The binder covers a patch of the target where several strands lie beside a stretch of loops. The strands mix hydrophobic and polar side chains, and the loops carry several aspartates. The target is a protein from Rhodothermales annotated as peptidase S1, possibly a single domain of it.

Target sequence: MRLFLFAALAALALPAQAQDVSAPPTFGDLELDEGFEPDPVEVSLTAGGTVTPAVSGCDYGTVAEAPDVDLYYTTSGSSTLYISAIGADDTTLLVNLPDGSWVCDDDGFGDGDPIVVIENAEDGLYDIWVGTYGDEPVEASLFISEIDPR

The starting design is a 93-residue minibinder: ADKYIIINADLSNFDEEVVEKLREILKEYVDPNLTVYIYKDDDGRIVFYVYDNDTEEYRDMSFSEKLLNALLEEENTKTFLRFLRMMGLRRLR

Folding the sequences together gives this model.
Amino acid sequence: MRLFLFAALAALALPAQAQDVSAPPTFGDLELDEGFEPDPVEVSLTAGGTVTPAVSGCDYGTVAEAPDVDLYYTTSGSSTLYISAIGADDTTLLVNLPDGSWVCDDDGFGDGDPIVVIENAEDGLYDIWVGTYGDEPVEASLFISEIDPR
Amino acid sequence: ADKYIIINADLSNFDEEVVEKLREILKEYVDPNLTVYIYKDDDGRIVFYVYDNDTEEYRDMSFSEKLLNALLEEENTKTFLRFLRMMGLRRLR
Repeated sequence: MRLFLFAALAALALPAQAQDVSAPPTFGDLELDEGFEPDPVEVSLTAGGTVTPAVSGCDYGTVAEAPDVDLYYTTSGSSTLYISAIGADDTTLLVNLPDGSWVCDDDGFGDGDPIVVIENAEDGLYDIWVGTYGDEPVEASLFISEIDPR
Repeated sequence: ADKYIIINADLSNFDEEVVEKLREILKEYVDPNLTVYIYKDDDGRIVFYVYDNDTEEYRDMSFSEKLLNALLEEENTKTFLRFLRMMGLRRLR
């Protein structure tokens, strides 16, 4: 009689960490209508975290698990939305769009500061992370604008 | 003292050279219709109190000292000018 012994070897998997679109934003919500004033809107925040973005082509820098800012944007879809950051050190941007797709940037200004340009921005929720390359938190300003800051 | 740029002396954590650089940049690049009063608040943040002499409106803005110090380094002048535009101290157009 042959006895099959299946020893379930529990693989030591490191905890999978990923950015969590459903978590409450650490630095708060914005509700903006197309044509908002003042423009730009600024949010002071501390950038960075321990999560490498789980998005192909956006795996530079590290972000917090929770979004830094959630934006509820109301628009007819004709506006371009410019999301940018200026930090005390180099920062990155990661954004989840209302349709669930991802956009990111790390150096759109060419000086280590990122900008995400969303043409024909859709109505809905944008989850925004500001990341860092180092392991230290970085003081930064997040800007949301309908006017190109470049 | 410059009528348009008024810096309170309690920016004591900034080197005198850095404060003078801040004054020079603001005098050169801030819209001439604005008066900027700069001080440190009770939480240790740097505050720009900004008065528009044309519209008679004011606003406050505050920054971490670390961010402002970084922007005042010589290699970051272009970034600091962009920051001033984004904060409404120099119009984008």

All structures and binding effects here are computed, and none has been measured. Each round mutates the parent sequence, meaning the best design so far, and is judged against it. Residues belong to the binder unless marked as the target's.

The first round makes K66R/F83Y. K66, in helix 2, rests against target E139, and F83, in helix 3, against target I86 and F143. Predicted affinity decreases. R66 only grazes the target, while Y83 keeps its hydrophobic partners and hydrogen-bonds to target S141. That bond may not repay the cost of burying a hydroxyl, though either mutation could be responsible.

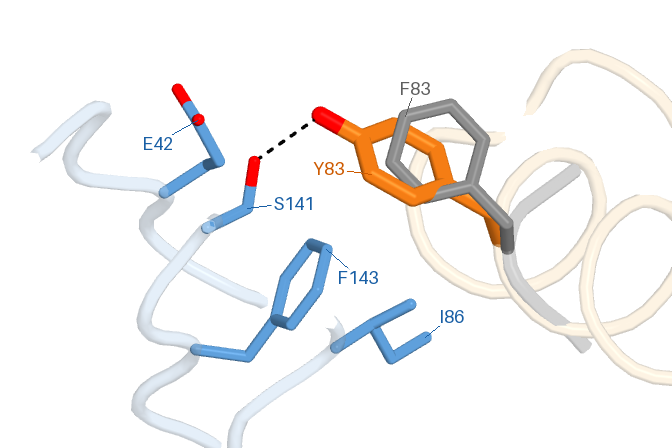
F83Y beside target I86, S141 and F143, with the old side chain gray, the new one orange and target residues blue. Only one of the repeated predictions is pictured each time, with dashes for its possible hydrogen bonds; the text counts only contacts that most of the models share.

Next comes R45E/S64D/L67M/A70G. R45 brushes target S44, S64 touches target E139, L67 lies on target G87, A88 and A140, and A70 meets target A88. The variant ranks far worse, and no reliable binding pose emerges. The added carboxylates plausibly clash in charge with this acidic surface.

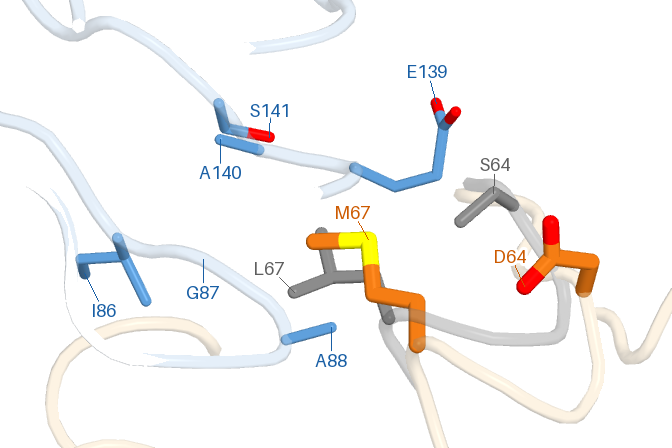
L67M and S64D near target G87, A88, E139 and A140.

L71N/L92E replaces a leucine that sits against target I86 and a loop leucine with no stable contact. Predicted affinity falls sharply. The complex cannot be modelled with confidence, perhaps because asparagine is a poor partner for isoleucine and glutamate adds negative charge.

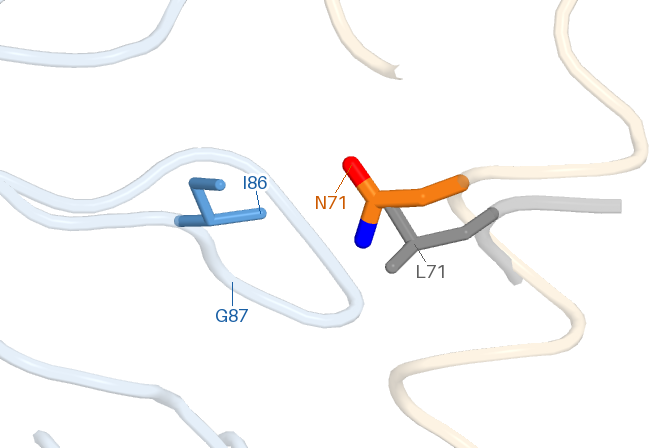
L71N next to target I86 and G87.

In K66A/A70G/E74R/N76R, K66 starts on target E139 and A70 on target A88, while E74 and N76 have no lasting partners. This set is predicted to strengthen binding and joins the parent sequence. A66 still touches target E139, and G70 skims target A88. R74 lies along target D89 and forms a salt bridge with target D90. R76 pairs with target D113 and hydrogen-bonds to the backbone of target G87. Matching the charge of the acidic loops is the likely benefit, although no mutation is tested alone.

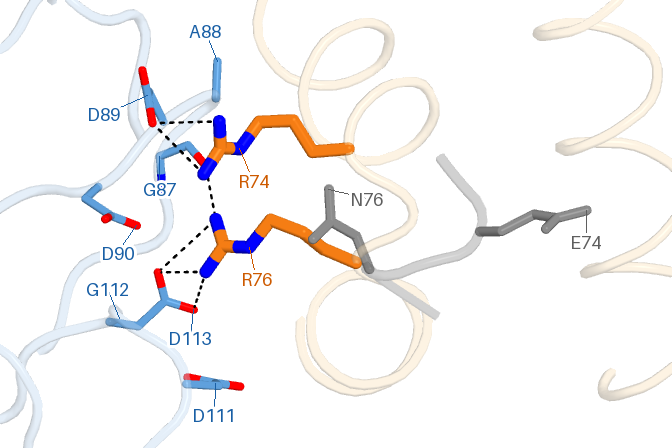
N76R and E74R with target G87, D89, D90 and D113.

R45N/R82A removes arginines from a strand and from helix 3. R45 hydrogen-bonds to target S44, while R82 leans on target F109 and makes salt bridges with target D111 and D113. Predicted affinity drops steeply, leaving no dependable pose. Neither replacement has arginine's reach or charge, which probably explains the loss.

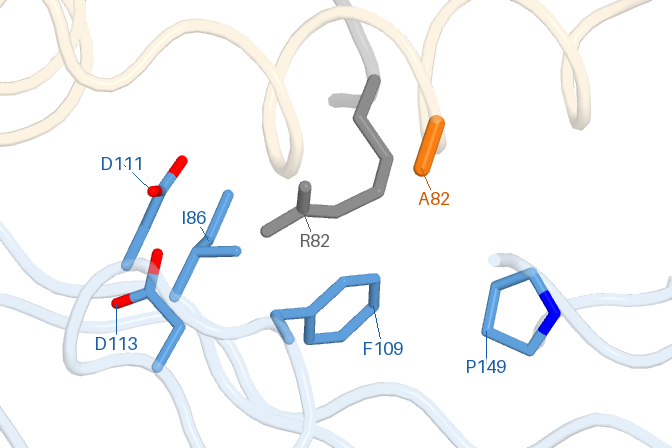
R82A facing target F109, D111 and D113.

K78R/T79S alters neighbors in helix 3, where K78 has no steady partner and T79 hydrogen-bonds to target D111. Predicted affinity rises, and both mutations are carried forward. R78 now forms a salt bridge with target D111, and the hydroxyl of S79 bonds to target D113. The pair seems to engage the acidic loop more fully.

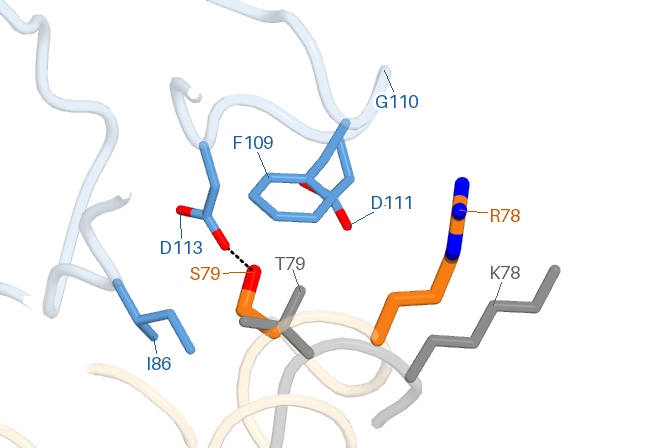
T79S and K78R near target D111 and D113.

The following round tries P32D/L71F. P32 makes no regular contact, and L71 at this stage only skirts target I86, G87 and A88. The variant ranks about level with the parent sequence, which is retained. D32 finds no partner, and F71 settles on target I86, suggesting room for another hydrophobic side chain here. Elsewhere, R45 and R76 lose hydrogen bonds to target S44 and the backbone of target D111, respectively.

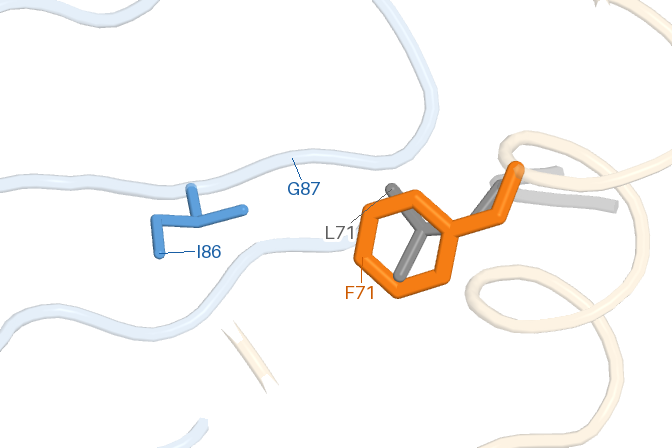
L71F beside target I86 and G87.

D41N/M61V changes strand residues that have no consistent contact with the target. The variant ranks better and becomes the parent sequence. Neither new residue engages the target, so direct contacts do not explain the gain. R45 acquires a salt bridge with target E42 and R76 reaches target A88, while helix 3 gives up some contacts. Removing a negative charge or subtly adjusting the fold may help.

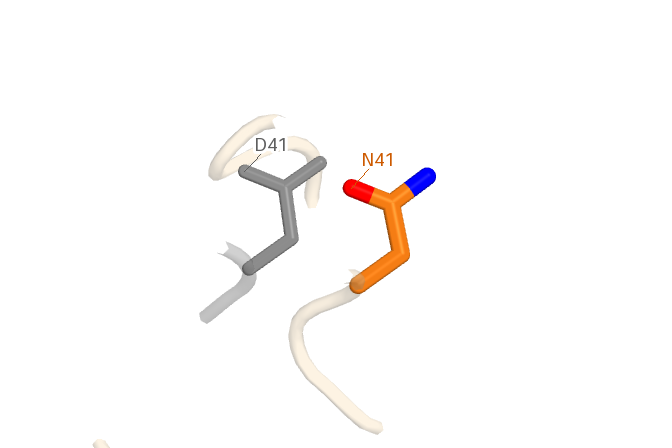
D41N, with no target residue close enough to be drawn.

D2N/M86I pairs a loop aspartate that has no regular partner with a methionine resting on target F143 and P149. Predicted affinity is essentially unchanged, and the parent sequence stays. N2 remains unengaged, while the binder's I86 keeps methionine's partners and adds target F109. Isoleucine appears to be an adequate substitute, and removing a negative charge evidently does not guarantee a gain.

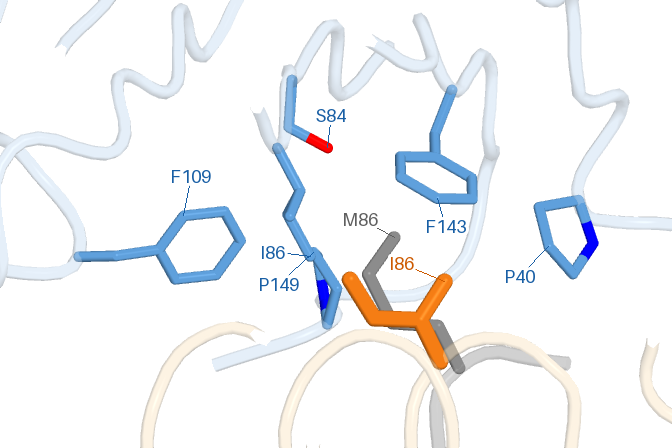
M86I among target F109, F143 and P149.

With L67H/S79K, the residues replaced are the leucine on target G87, A88 and A140 and the serine bonded to target D113. Predicted affinity decreases greatly. H67 hydrogen-bonds to the backbone of target I86. K79 forms a salt bridge with target D113, but R76 loses both that pairing and its bond to target G87. Lysine may be displacing a well-placed arginine, and histidine may suit leucine's site poorly.

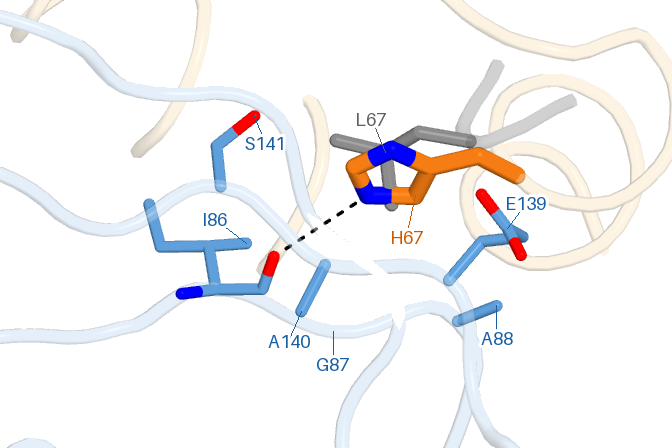
L67H near target I86, G87, A88 and A140.

S79N/M86L again changes the serine bonded to target D113, along with the methionine on target F143 and P149. The pair is predicted to weaken binding substantially. N79 keeps its partner and adds bonds to the backbone of target F109 and G110, yet R82 loses its salt bridge to target D111. L86 touches target P40 and P149 but leaves target F143. Extra hydrogen bonds apparently fail to offset this rearrangement.

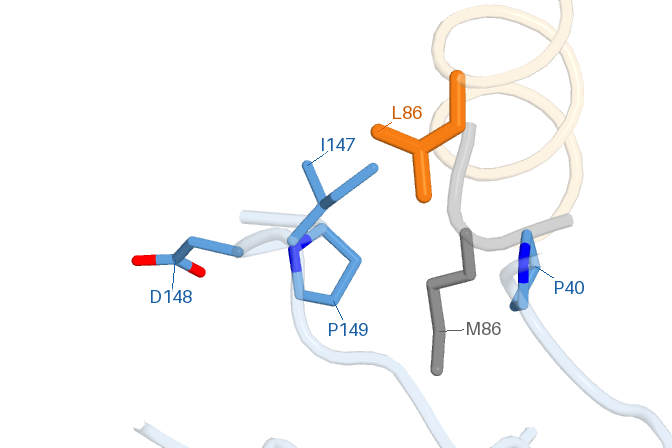
M86L near target P40 and P149, with the old binder laid onto the new pose.

L71Y/M86Q acts on the leucine against target I86 and the methionine against target F143 and P149. Here the design ranks much worse. Y71 spreads over target I86, G87 and A88, Q86 retains only target F143, and R45 loses its hold on target E42 and S44. Since phenylalanine at 71 and isoleucine at 86 are tolerated, added polarity at one or both sites is a reasonable suspect.

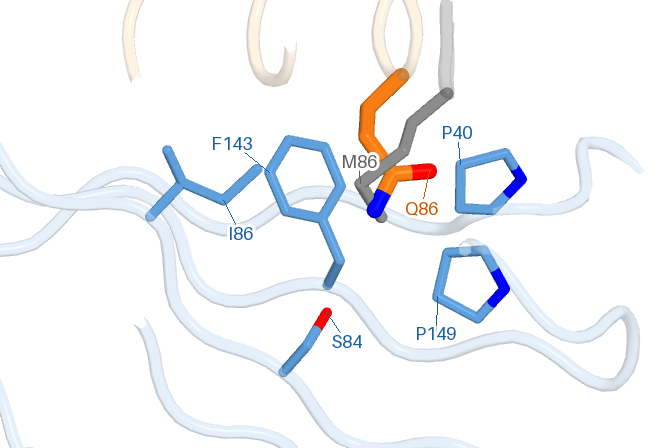
M86Q beside target F143 and P149.

The next variant is S64M/F83M/M86Q/M87G. S64 lightly touches target S44. F83, M86 and M87 cluster around target F143, also reaching target E42, I86 and P149 between them. Predicted affinity falls a long way, and the binder cannot be placed reliably. Stripping the hydrophobic face of helix 3 is the probable cause, and glycine may also loosen the helix.

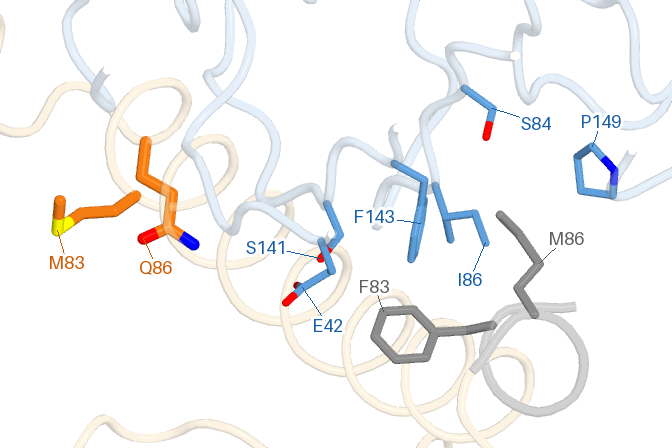
M86Q and F83M near target I86, F143 and P149, with the variant laid onto the earlier design's pose.

In R45K/S64Y/R76V/M86Y, R45 starts out bonded to target E42 and S44, with S64 grazing the latter. R76 spans target G87, A88, D89, D90 and D113, and M86 lies on target F143 and P149. The result ranks far worse and gives no trustworthy pose. Valine cannot reproduce the salt bridges of R76, and the tyrosines may crowd the interface, but these effects cannot be separated.

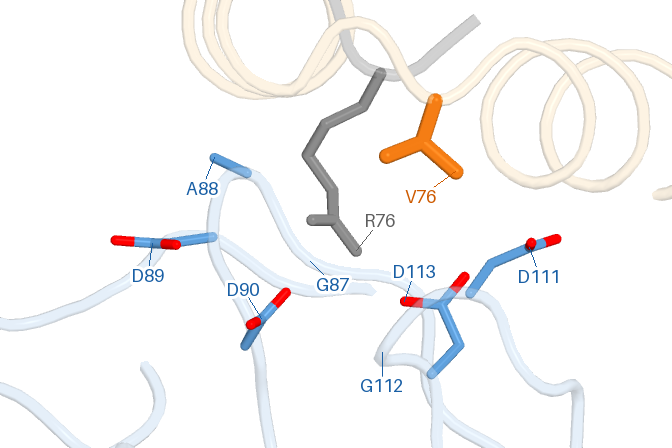
R76V facing target G87, D89, D90 and D113.

R74D/S79K replaces the arginine now paired with target D89 and the serine bonded to target D113. Predicted affinity decreases markedly. D74 makes no stable contact, as expected of a carboxylate facing aspartates. K79 again pairs with target D113 while R76 loses its bond to target G87, supporting the idea that lysine intrudes on its neighbor.

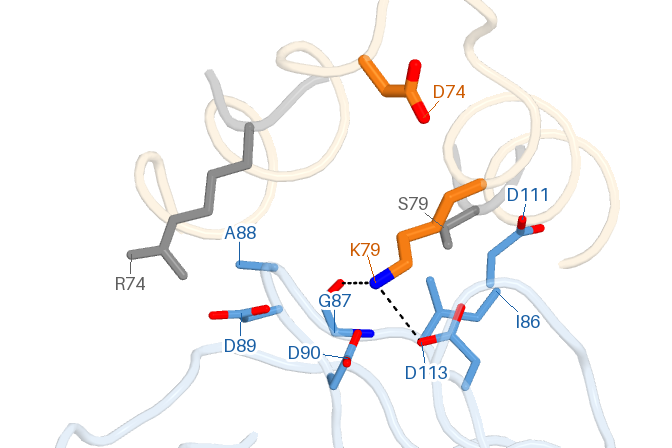
S79K and R74D with target G87, D89, D90 and D113.

L71S/R82K changes two residues that touch target I86, with R82 also contacting target F109, D111 and D113. These mutations are predicted to weaken binding severely. S71 loses target I86, whereas K82 preserves the salt bridges and adds backbone hydrogen bonds. The lost hydrophobic contact is the more visible explanation, though lysine may also be an imperfect stand-in for arginine.

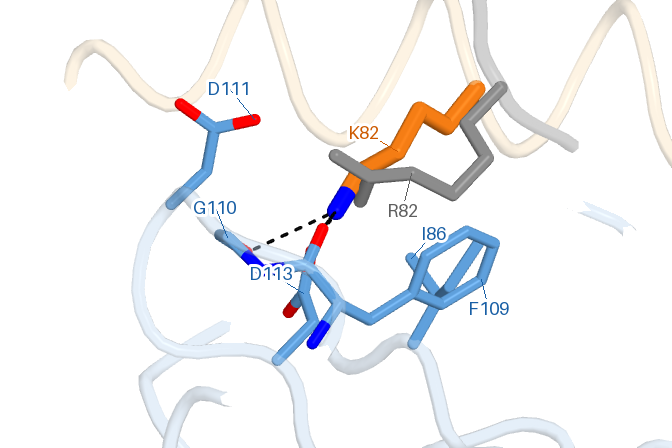
R82K among target F109, D111 and D113.

A66W/R82Q enlarges the alanine on target E139 and neutralizes the arginine paired with target D111 and D113. Predicted affinity falls. W66 gains no new partner. Q82 still rests on target I86 and F109 and bonds to the backbone of target P149, but the salt bridges are gone, which likely accounts for some of the decline.

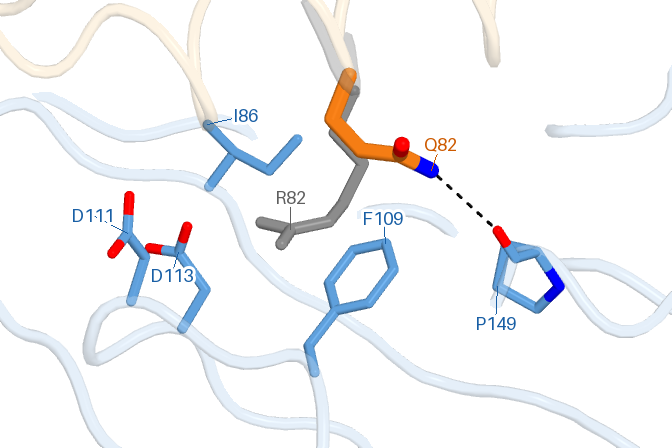
R82Q near target F109, D111, D113 and P149.

R76L/R82I makes hydrophobic replacements for the arginines that together pair with target D90, D111 and D113. The variant ranks far worse. L76 only brushes target G87 and A88, and I82 stays on target I86 and F109 without any salt bridge. Nonpolar contact alone seems insufficient beside these aspartates.

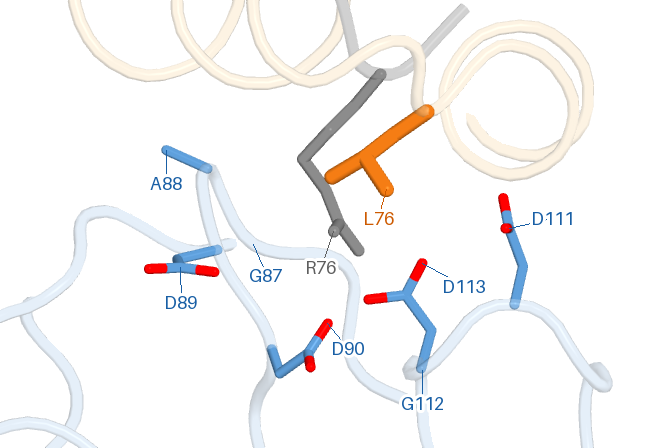
R76L facing target G87, A88, D90 and D113.

The best design overall is therefore the parent sequence established by D41N/M61V, carrying D41N/M61V/K66A/A70G/E74R/N76R/K78R/T79S. It ranks far better than the starting design, and its interface is predicted with confidence.

Final sequence: ADKYIIINADLSNFDEEVVEKLREILKEYVDPNLTVYIYKNDDGRIVFYVYDNDTEEYRDVSFSEALLNGLLERERTRSFLRFLRMMGLRRLR

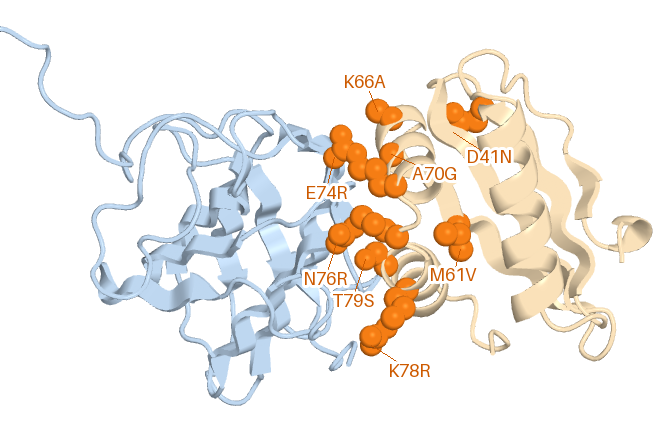
The final complex, with the target pale blue, the binder pale orange and side chains that differ from the start as orange spheres.

For this target, the predictions favor a hydrophobic contact surface bordered by positive charge. Binder F83, M86 and M87 cover the area around target F143, while L67 and L71 cover the stretch from target I86 to A88. Isoleucine at 86 and phenylalanine at 71 appear acceptable. Arginines at 74, 76, 78 and 82 meet target D89, D90, D111 and D113, and R45 meets target E42. A small hydroxyl side chain suits position 79, and alanine suffices at 66.

The predictions disfavor acidic residues facing this surface, loss of the arginines, polar replacements at the hydrophobic positions, and lysine or asparagine at 79. A new hydrogen bond or salt bridge is no assurance of higher predicted affinity, especially when a neighbor loses its own. Because every round combines mutations, the preference at any single position remains an inference.